Tuning a nanobody against a phage tail terminator protein

The target was a phage tail terminator family protein from Paenibacillus. Its binding site lay across helices and an adjoining loop, where a small hydrophobic patch sat among charged side chains.

Target sequence: MTLKDVVQSLAHVLTAGIPEVPVHTEKQPGETEESYLLVQLAKSEQSRELHRRYKRTHSLEVQFVPGGADSRVSTYDMAERLYELLADFGTGDGLMPGAALAAQWQEDGRLLVQLTFTQIVWSPAGEEIKMGKLRQEGELKDGV

Starting nanobody: EVQLVESGGGLVQAGGSLRLSCVASGITIGNRLMAWYRQPPGNERDWVATIGRSYTAYADSVKGRFTVSRDNAKNTLYLQMNSLEPEDTATYYCWDFRSQIWGQGTLVTVSS

The predicted pose of the binder on its target:
């Protein structure tokens, strides 16, 4: 699973769980009057654990940028929704704990939710398929 | 096996009301993130309403007219639709986020 795939996976979860708010992965030009969510990879680290096993630690940021119709109170509601929605992000096939989540409010009124989570990556002979396969199964095999 | 079965659709006059039901089996709906979608004839599926553990959210076109709720004793999700308009004519679908399962849909026709 690439760094781009991590960002896109989070963007897809947000789109499905909060369908009334547009989700972007790049900063929007200029000012907008509508609220939106922005997903960005803030940090990624990789360290070798043993042989072909590597540990990646990712820090992603989800920003809720309130539009003119939204208030500070609505950002509290959004934080609760994001906590509920993202609690299990990064668990994959159940081998990893979910993301650690932290909400902060910025000076300009936007809500920032930081997600930190870990994935195990194997060199190409071992585990390259598992994360991709899990996502495809969730999209293609819906309960039969 | 997870199943969602919608019912309660039918023909109704503009200004009327309907309550849709979505009965779940194979899962306990509890506090799960669930939603109603609708597909107008010849169009794509549009989001209508979402219910989570501590919140509800609605599409702008239905705010103030539609209410999503659930009854955990009956394992059933509801959509109360008031002040119906011809533009609300669609097949309505229940959806569960965690399982990604859709129901079969129930047709609502609002005549003018």
């Amino acid at each position: 699973m690439t760094l781009k795939d991590v960002v896109q996976s989070l963007a897809h979860v947000l789109t499905a769980g909060i369908p009334e708010v547009p989700v972007h992965t790049e900063k929007q030009p200029g000012e907008t009057e509508e609220s939106y969510l922005l997903v960005q990879l803030a940090k990624s680290e990789q360290s070798r654990e043993l042989h072909r096993r590597y540990k990646r630690t990712h820090s992603l940021e989800v920003q809720f940028v309130p539009g003119g119709a939204d208030s500070r109170v609505s950002t509290y509601d959004m934080a609760e929704r994001l906590y509920e929605l993202l609690a299990d992000f990064g668990t994959g096939d159940g081998l990893m704990p979910g993301a650690a989540l932290a909400a902060q409010w910025q000076e300009d009124g936007r809500l920032l939710v930081q997600l930190t989570f870990t994935q195990i990556v194997w060199s190409p002979a071992g585990e390259e398929i598992k994360m991709g396969k899990l996502r495809q199964e969730g999209e293609l095999k819906d309960g039969v | 096996e997870v199943q969602l079965v919608e019912s309660g659709g039918g023909l109704v006059q503009a200004g009327g009301s309907l309550r849709l039901s979505c009965v779940a089996s194979g899962i306990t709906i509890g506090n799960r993130l669930m939603a109603w979608y609708r597909q107008p004839p010849g169009n794509e599926r549009d989001w209508v309403a979402t219910i989570g553990r501590s919140y509800t959210a609605y599409a702008d076109s239905v705010k103030g007219r539609f209410t999503v709720s659930r009854d955990n004793a009956k394992n059933t999700l509801y959509l109360q639709m008031n002040s119906l308009e011809p533009e609300d004519t669609a097949t309505y679908y229940c959806w569960d986020f965690r399982s990604q399962i859709w129901g079969q849909g129930t047709l609502v026709t609002v005549s003018s």

Every structure here was computed, and every statement about binding was inferred from those models without any measurement. Residues are numbered sequentially along each chain, not by an antibody scheme.

In the starting model, the nanobody's CDR1 placed Leu33 against target Gly17, while framework Trp47 rested on target Pro19 and Glu20. In CDR2, Arg53 made a backbone hydrogen bond with target Glu84, and Tyr55 lay against target Arg81. In CDR3, Trp95 met target Ala16, and Phe97 covered target Val13, Ala16 and Leu85. Each trial mutated the best design so far, called the reference, and was judged against it.

Trial 1 changed serine 54 to glycine in CDR2, which was predicted to destabilize the complex strongly. The serine had only grazed target Glu84, yet the variant could not be placed reliably on the target. Glycine may have loosened the loop that held its neighbours, Arg53 and Tyr55.

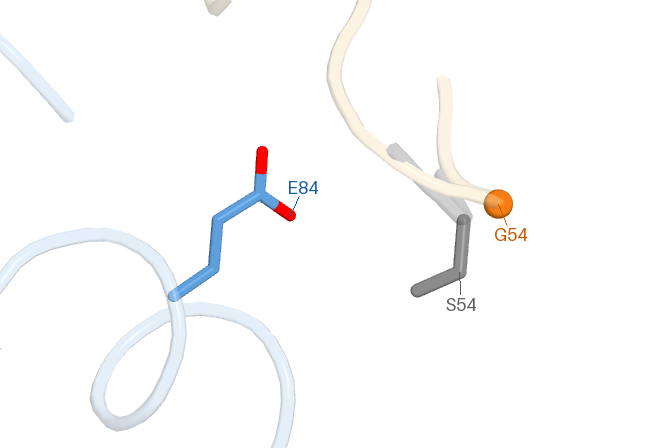
Serine 54 to glycine, overlaid on the reference pose near target Glu84, with the old side chain in gray, the new residue in orange and the target in blue. In every panel, a dashed line is a polar contact in that particular model; a bond that most other predictions lack is treated as absent in the text.

Trial 2 combined asparagine 31 to tyrosine in CDR1 with isoleucine 101 to tryptophan in CDR3. Predicted stability was essentially unchanged, and neither mutation was kept. Position 31 brushed target Glu84 before and after, and position 101 never made a lasting contact, so the larger rings seemed to add little.

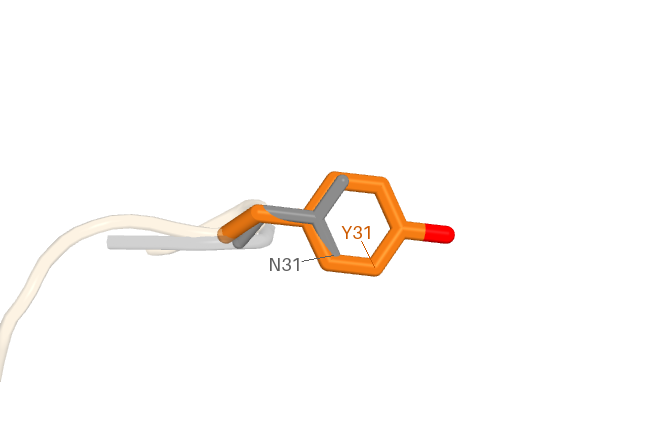
Asparagine 31 to tyrosine, with no target residue near enough to show.

In trial 3, glutamine 100 to lysine in CDR3 was predicted to be highly destabilizing. The glutamine had made only glancing contact with target Gly138, and the lysine variant had no dependable pose. Positive charge may have been unwelcome here, though that faint contact did not explain why.

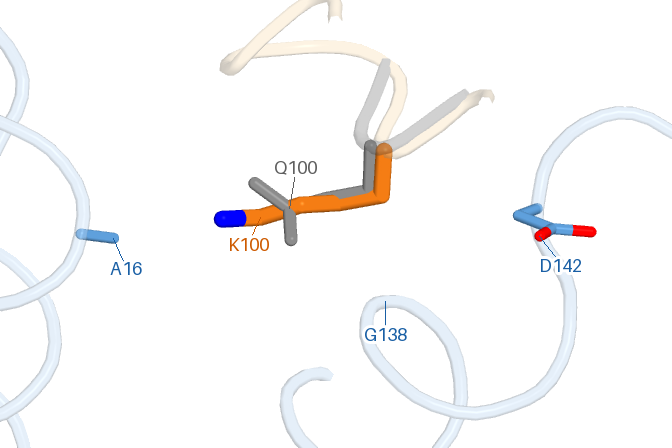
Glutamine 100 to lysine, overlaid on the reference pose with target Ala16, Gly138 and Asp142.

Trial 4, phenylalanine 97 to tyrosine in CDR3, sharply destabilized the modelled complex. The original ring had covered target Val13, Ala16 and Leu85, and one added hydroxyl left the binding mode uncertain. A plausible reason was the cost of burying a polar group against side chains that cannot hydrogen bond.

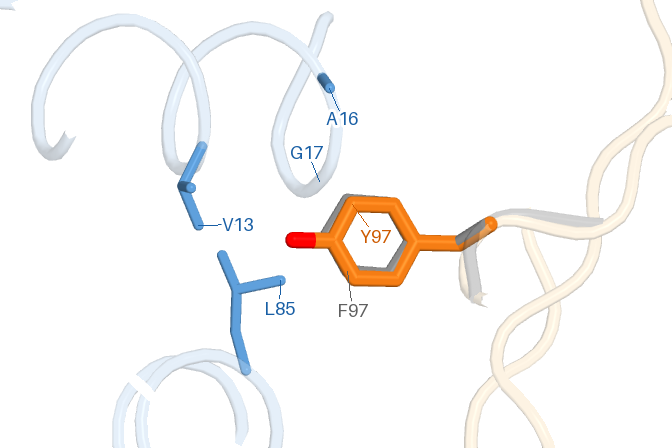
Phenylalanine 97 to tyrosine, overlaid on the reference pose with target Val13, Ala16, Gly17 and Leu85.

Trial 5 paired phenylalanine 97 to threonine with isoleucine 101 to aspartate, and the prediction was a far less stable complex. No convincing pose remained. Threonine offered the hydrophobic patch a smaller, more polar partner, but the new charge at 101 could also have mattered, even though the isoleucine had lacked a steady contact.

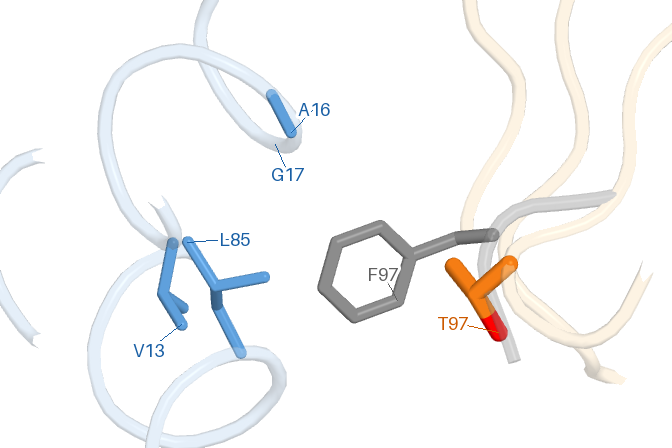
Phenylalanine 97 to threonine, overlaid on the reference pose with target Val13, Ala16, Gly17 and Leu85.

Leucine 33 to isoleucine and phenylalanine 97 to aspartate came together in trial 6 and were predicted to destabilize the complex severely. Leu33 had rested on target Gly17, beside the patch under Phe97, but the variant found no clear placement. A carboxylate facing nonpolar surface was the likelier cause, although the two mutations were not separated.

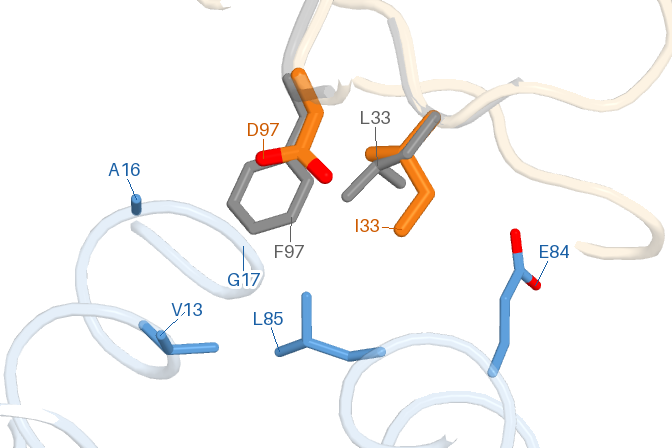
Phenylalanine 97 to aspartate and leucine 33 to isoleucine, overlaid on the reference pose with target Val13, Ala16, Gly17, Glu84 and Leu85.

Trial 7 changed glycine 52 to histidine in CDR2 and lowered the predicted stability. The glycine had sat just within reach of target Glu84, and with histidine the pose became doubtful. There may have been too little room for a ring.

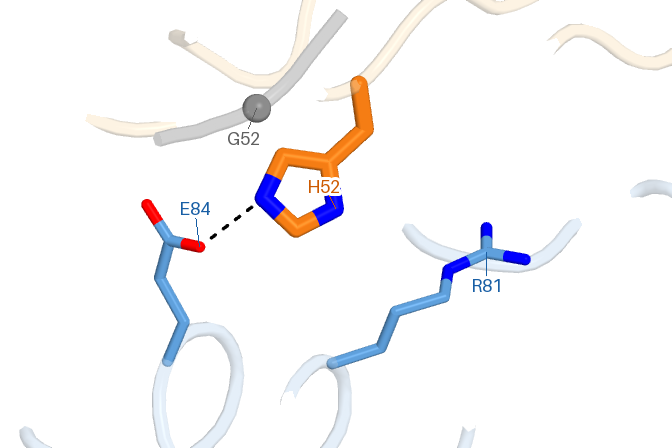
Glycine 52 to histidine beside target Arg81 and Glu84.

In trial 8, glutamine 100 to glutamate was predicted to stabilize the complex, and this variant became the reference. The residue's light contact moved from target Gly138 to target His12. Histidine can donate a hydrogen bond to a carboxylate, and together with the lysine result, this suggested a preference for negative charge at 100.

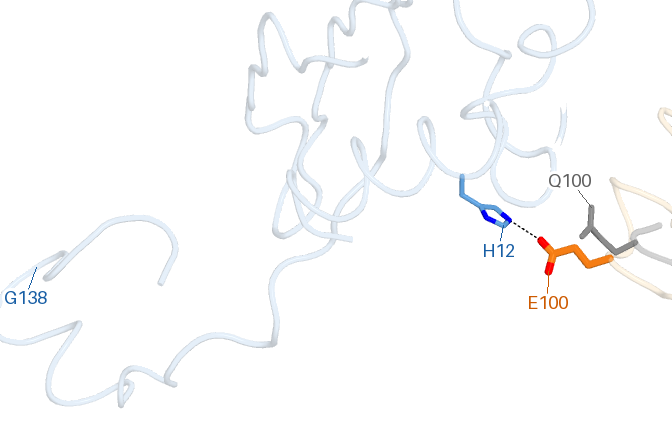
Glutamine 100 to glutamate with target His12 and Gly138.

Trial 9 took alanine 57 to proline in CDR2, at a large cost to predicted stability. The alanine had skimmed target Glu20 and Arg81, whereas the variant had no trustworthy pose. Proline restricts the backbone and removes an amide hydrogen, which may have distorted this stretch.

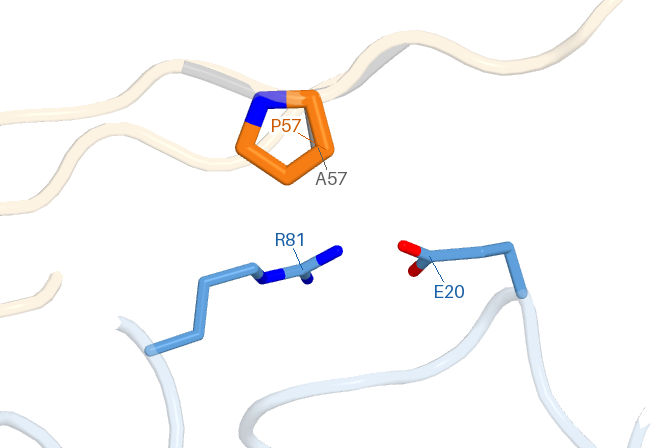
Alanine 57 to proline, overlaid on the reference pose with target Glu20 and Arg81.

Trial 10 introduced serine 54 to arginine and tryptophan 95 to lysine, a pair predicted to destabilize the complex greatly. Ser54 had lightly touched target Glu84 and Trp95 had leaned on target Ala16, but the new arrangement was unresolved. Losing the aromatic surface, disturbing CDR2 or both could have been responsible.

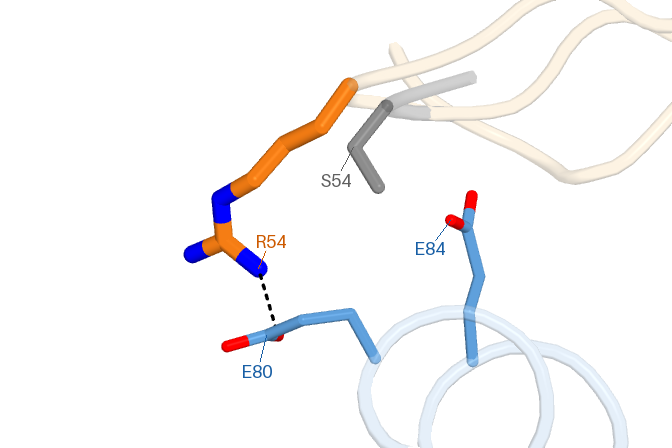
Serine 54 to arginine near target Glu80 and Glu84.

With tyrosine 55 to arginine in trial 11, computed stability fell steeply. The tyrosine had lain against target Arg81 and Glu84, and its replacement gave no reliable pose. Arginine might have paired with the glutamate, but losing the ring and bringing positive charge beside target Arg81 probably outweighed any such attraction.

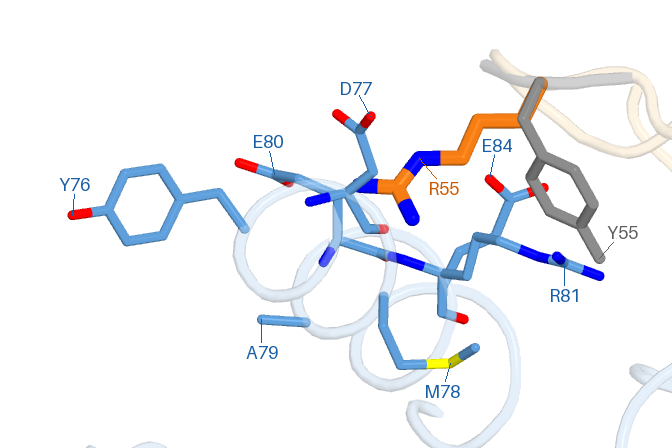
Tyrosine 55 to arginine, overlaid on the reference pose with target residues including Glu80, Arg81 and Glu84.

Trial 12 made two CDR2 mutations, threonine 50 to isoleucine and tyrosine 55 to tryptophan. They left predicted stability about level, so the reference stood. Ile50 pressed on target Gly17 and Pro19, which threonine had only brushed, and Trp55 kept the tyrosine's contacts while adding a hydrogen bond to target Glu84.

The pose also shifted. Binder Leu33 settled on target Leu85, and binder Arg53 and Arg98 formed salt bridges with target Glu84 and Asp88, respectively. Binder Trp95, however, came away from target Ala16, a loss that may have offset the gains.

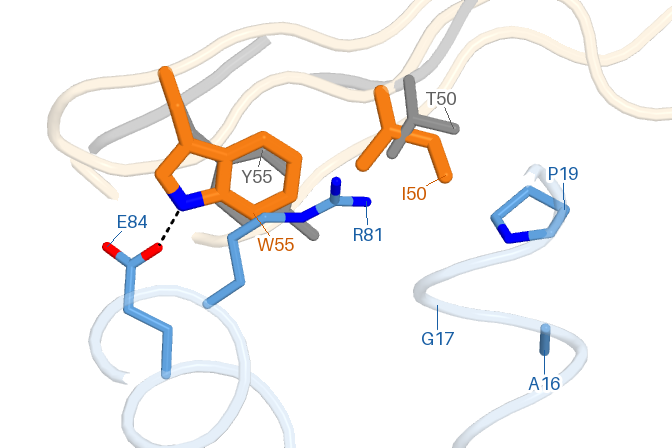
Tyrosine 55 to tryptophan and threonine 50 to isoleucine with target Ala16, Gly17, Pro19, Arg81 and Glu84.

Trial 13 combined leucine 33 to isoleucine with tyrosine 55 to tryptophan. The pair was predicted to stabilize the complex and joined Glu100 in the reference. Leu33 had by then only grazed target Gly17 and Leu85, whereas Ile33 sat firmly against target Glu84 and Leu85. Trp55 stayed on target Arg81 and exchanged the tyrosine's packing on target Glu84 for a hydrogen bond. Isoleucine's branching and the indole's NH donor may both have helped, but neither was tested alone.

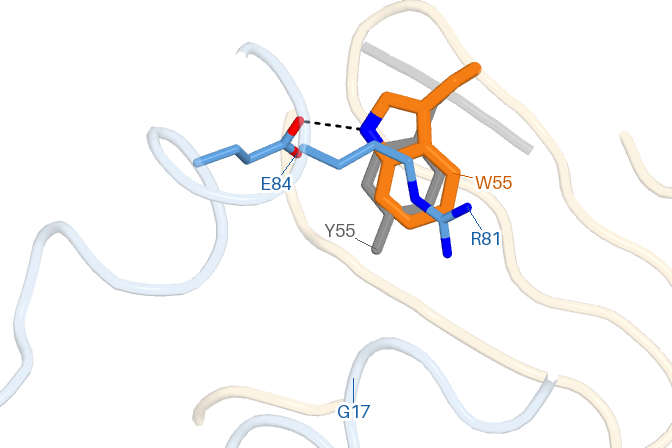
Tyrosine 55 to tryptophan with target Gly17, Arg81 and Glu84.

Trial 14 changed tryptophan 55 to tyrosine and phenylalanine 97 to tyrosine, which destabilized the predicted complex. Tyr55 still lay on target Arg81 but lacked the hydrogen bond to target Glu84. Tyr97 kept target Ala16 and Leu85 but lost Gly17. Either loss could have contributed, as could the hydroxyl at 97 that fared poorly in trial 4.

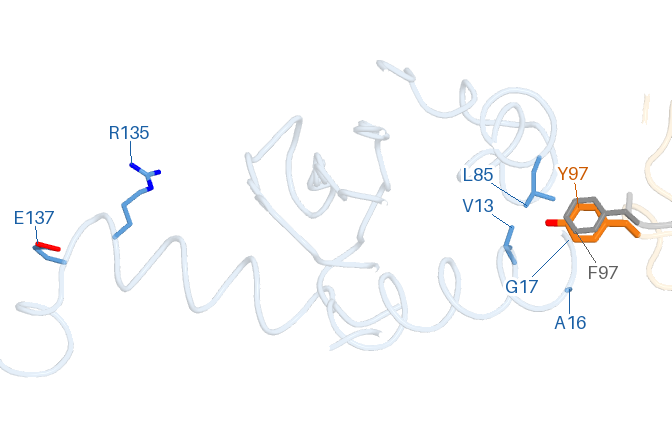
Phenylalanine 97 to tyrosine with target residues including Val13, Ala16, Gly17 and Leu85.

Threonine 50 to alanine, in trial 15, was predicted to destabilize the complex markedly. Threonine's faint contacts with target Gly17 and Pro19 disappeared. That seemed too little to explain so large an effect, so the threonine may also have supported the nanobody's own binding surface.

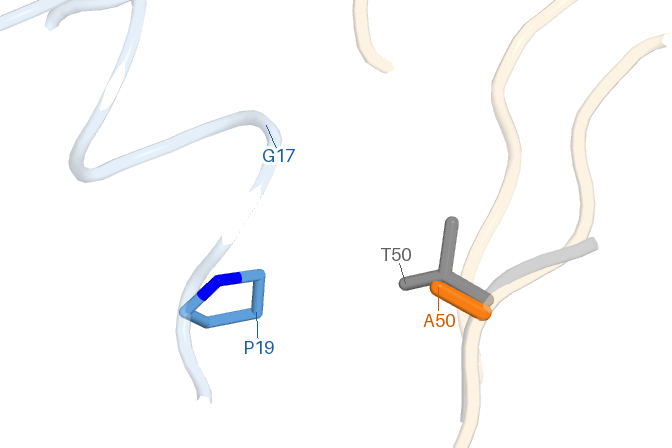
Threonine 50 to alanine near target Gly17 and Pro19.

Trial 16 changed isoleucine 33 to asparagine, and predicted stability dropped heavily. Isoleucine had nestled against target Glu84 and Leu85, while the variant had no well-defined pose. A polar amide was presumably a poor substitute where leucine and isoleucine had both supplied hydrocarbon surface.

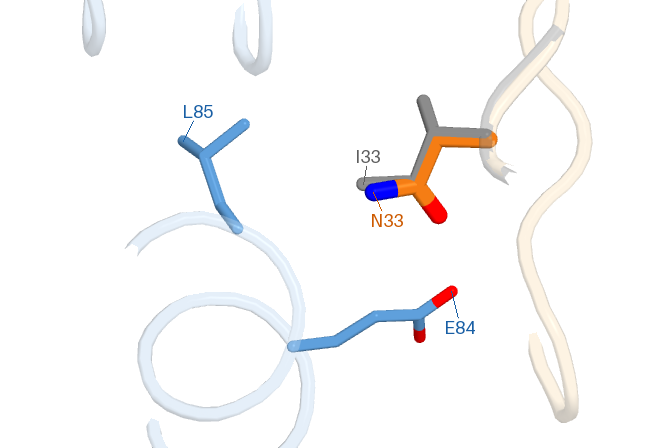
Isoleucine 33 to asparagine, overlaid on the reference pose with target Glu84 and Leu85.

In trial 17, phenylalanine 97 to valine was predicted to stabilize the complex and was kept. Phenylalanine had contacted target Ala16, Gly17 and Leu85, while valine reached only Ala16. Nearby, however, binder Arg98 gained a salt bridge with target Asp88, and binder Glu100 settled against target His12 with a hydrogen bond. A smaller side chain that remained nonpolar may have let CDR3 fit more closely. Similarly sized threonine had fared badly, though in an earlier reference and alongside another mutation.

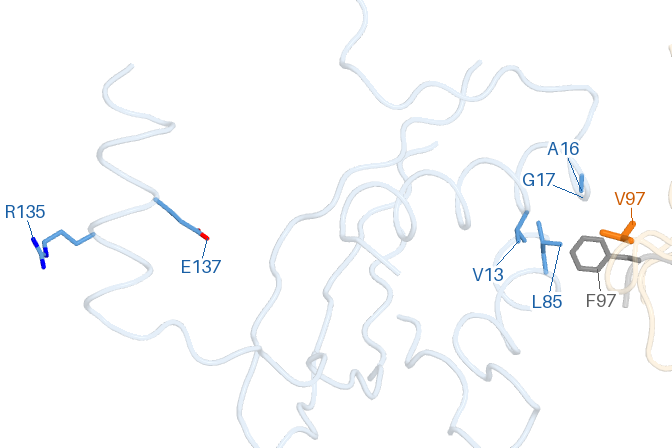
Phenylalanine 97 to valine with target residues including Val13, Ala16, Gly17 and Leu85.

That variant was the best overall, with a complex predicted to be far more stable than the starting one. It carried leucine 33 to isoleucine, tyrosine 55 to tryptophan, phenylalanine 97 to valine and glutamine 100 to glutamate.

Final nanobody: EVQLVESGGGLVQAGGSLRLSCVASGITIGNRIMAWYRQPPGNERDWVATIGRSWTAYADSVKGRFTVSRDNAKNTLYLQMNSLEPEDTATYYCWDVRSEIWGQGTLVTVSS

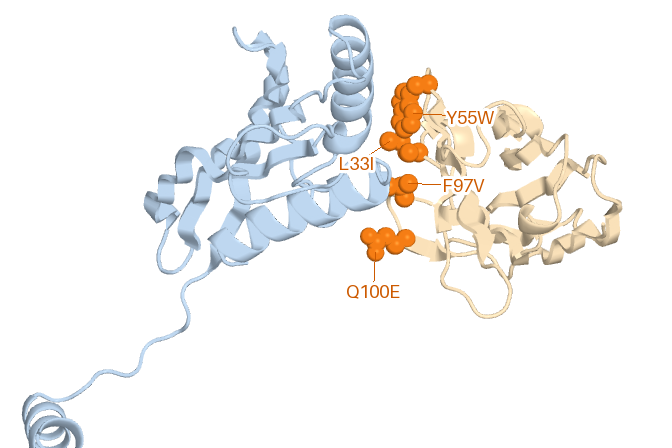
The whole final complex, with the target in pale blue, the nanobody in pale orange and the side chains that differ from the start as orange spheres.

Against this target, the predictions favored a nonpolar centre bordered by matched polar contacts. The centre called for hydrophobic binder side chains: Ile33 against target Glu84 and Leu85, and Trp95 and a compact Val97 on target Ala16, with the never-mutated Trp47 covering target Pro19 and Glu20. Around it, the models preferred an aromatic at binder position 55 against target Arg81 and an acid at 100 facing target His12. Binder Trp55 and Arg53 hydrogen bonded with target Glu84, and binder Arg98 paired with target Asp88.

The predictions argued against polar side chains at binder positions 33 and 97, and against positive charge at 55, 100 and possibly 95. They also favored keeping Thr50, Gly52, Ser54 and Ala57 in CDR2, which hardly touched the target but where every single mutation tried was costly.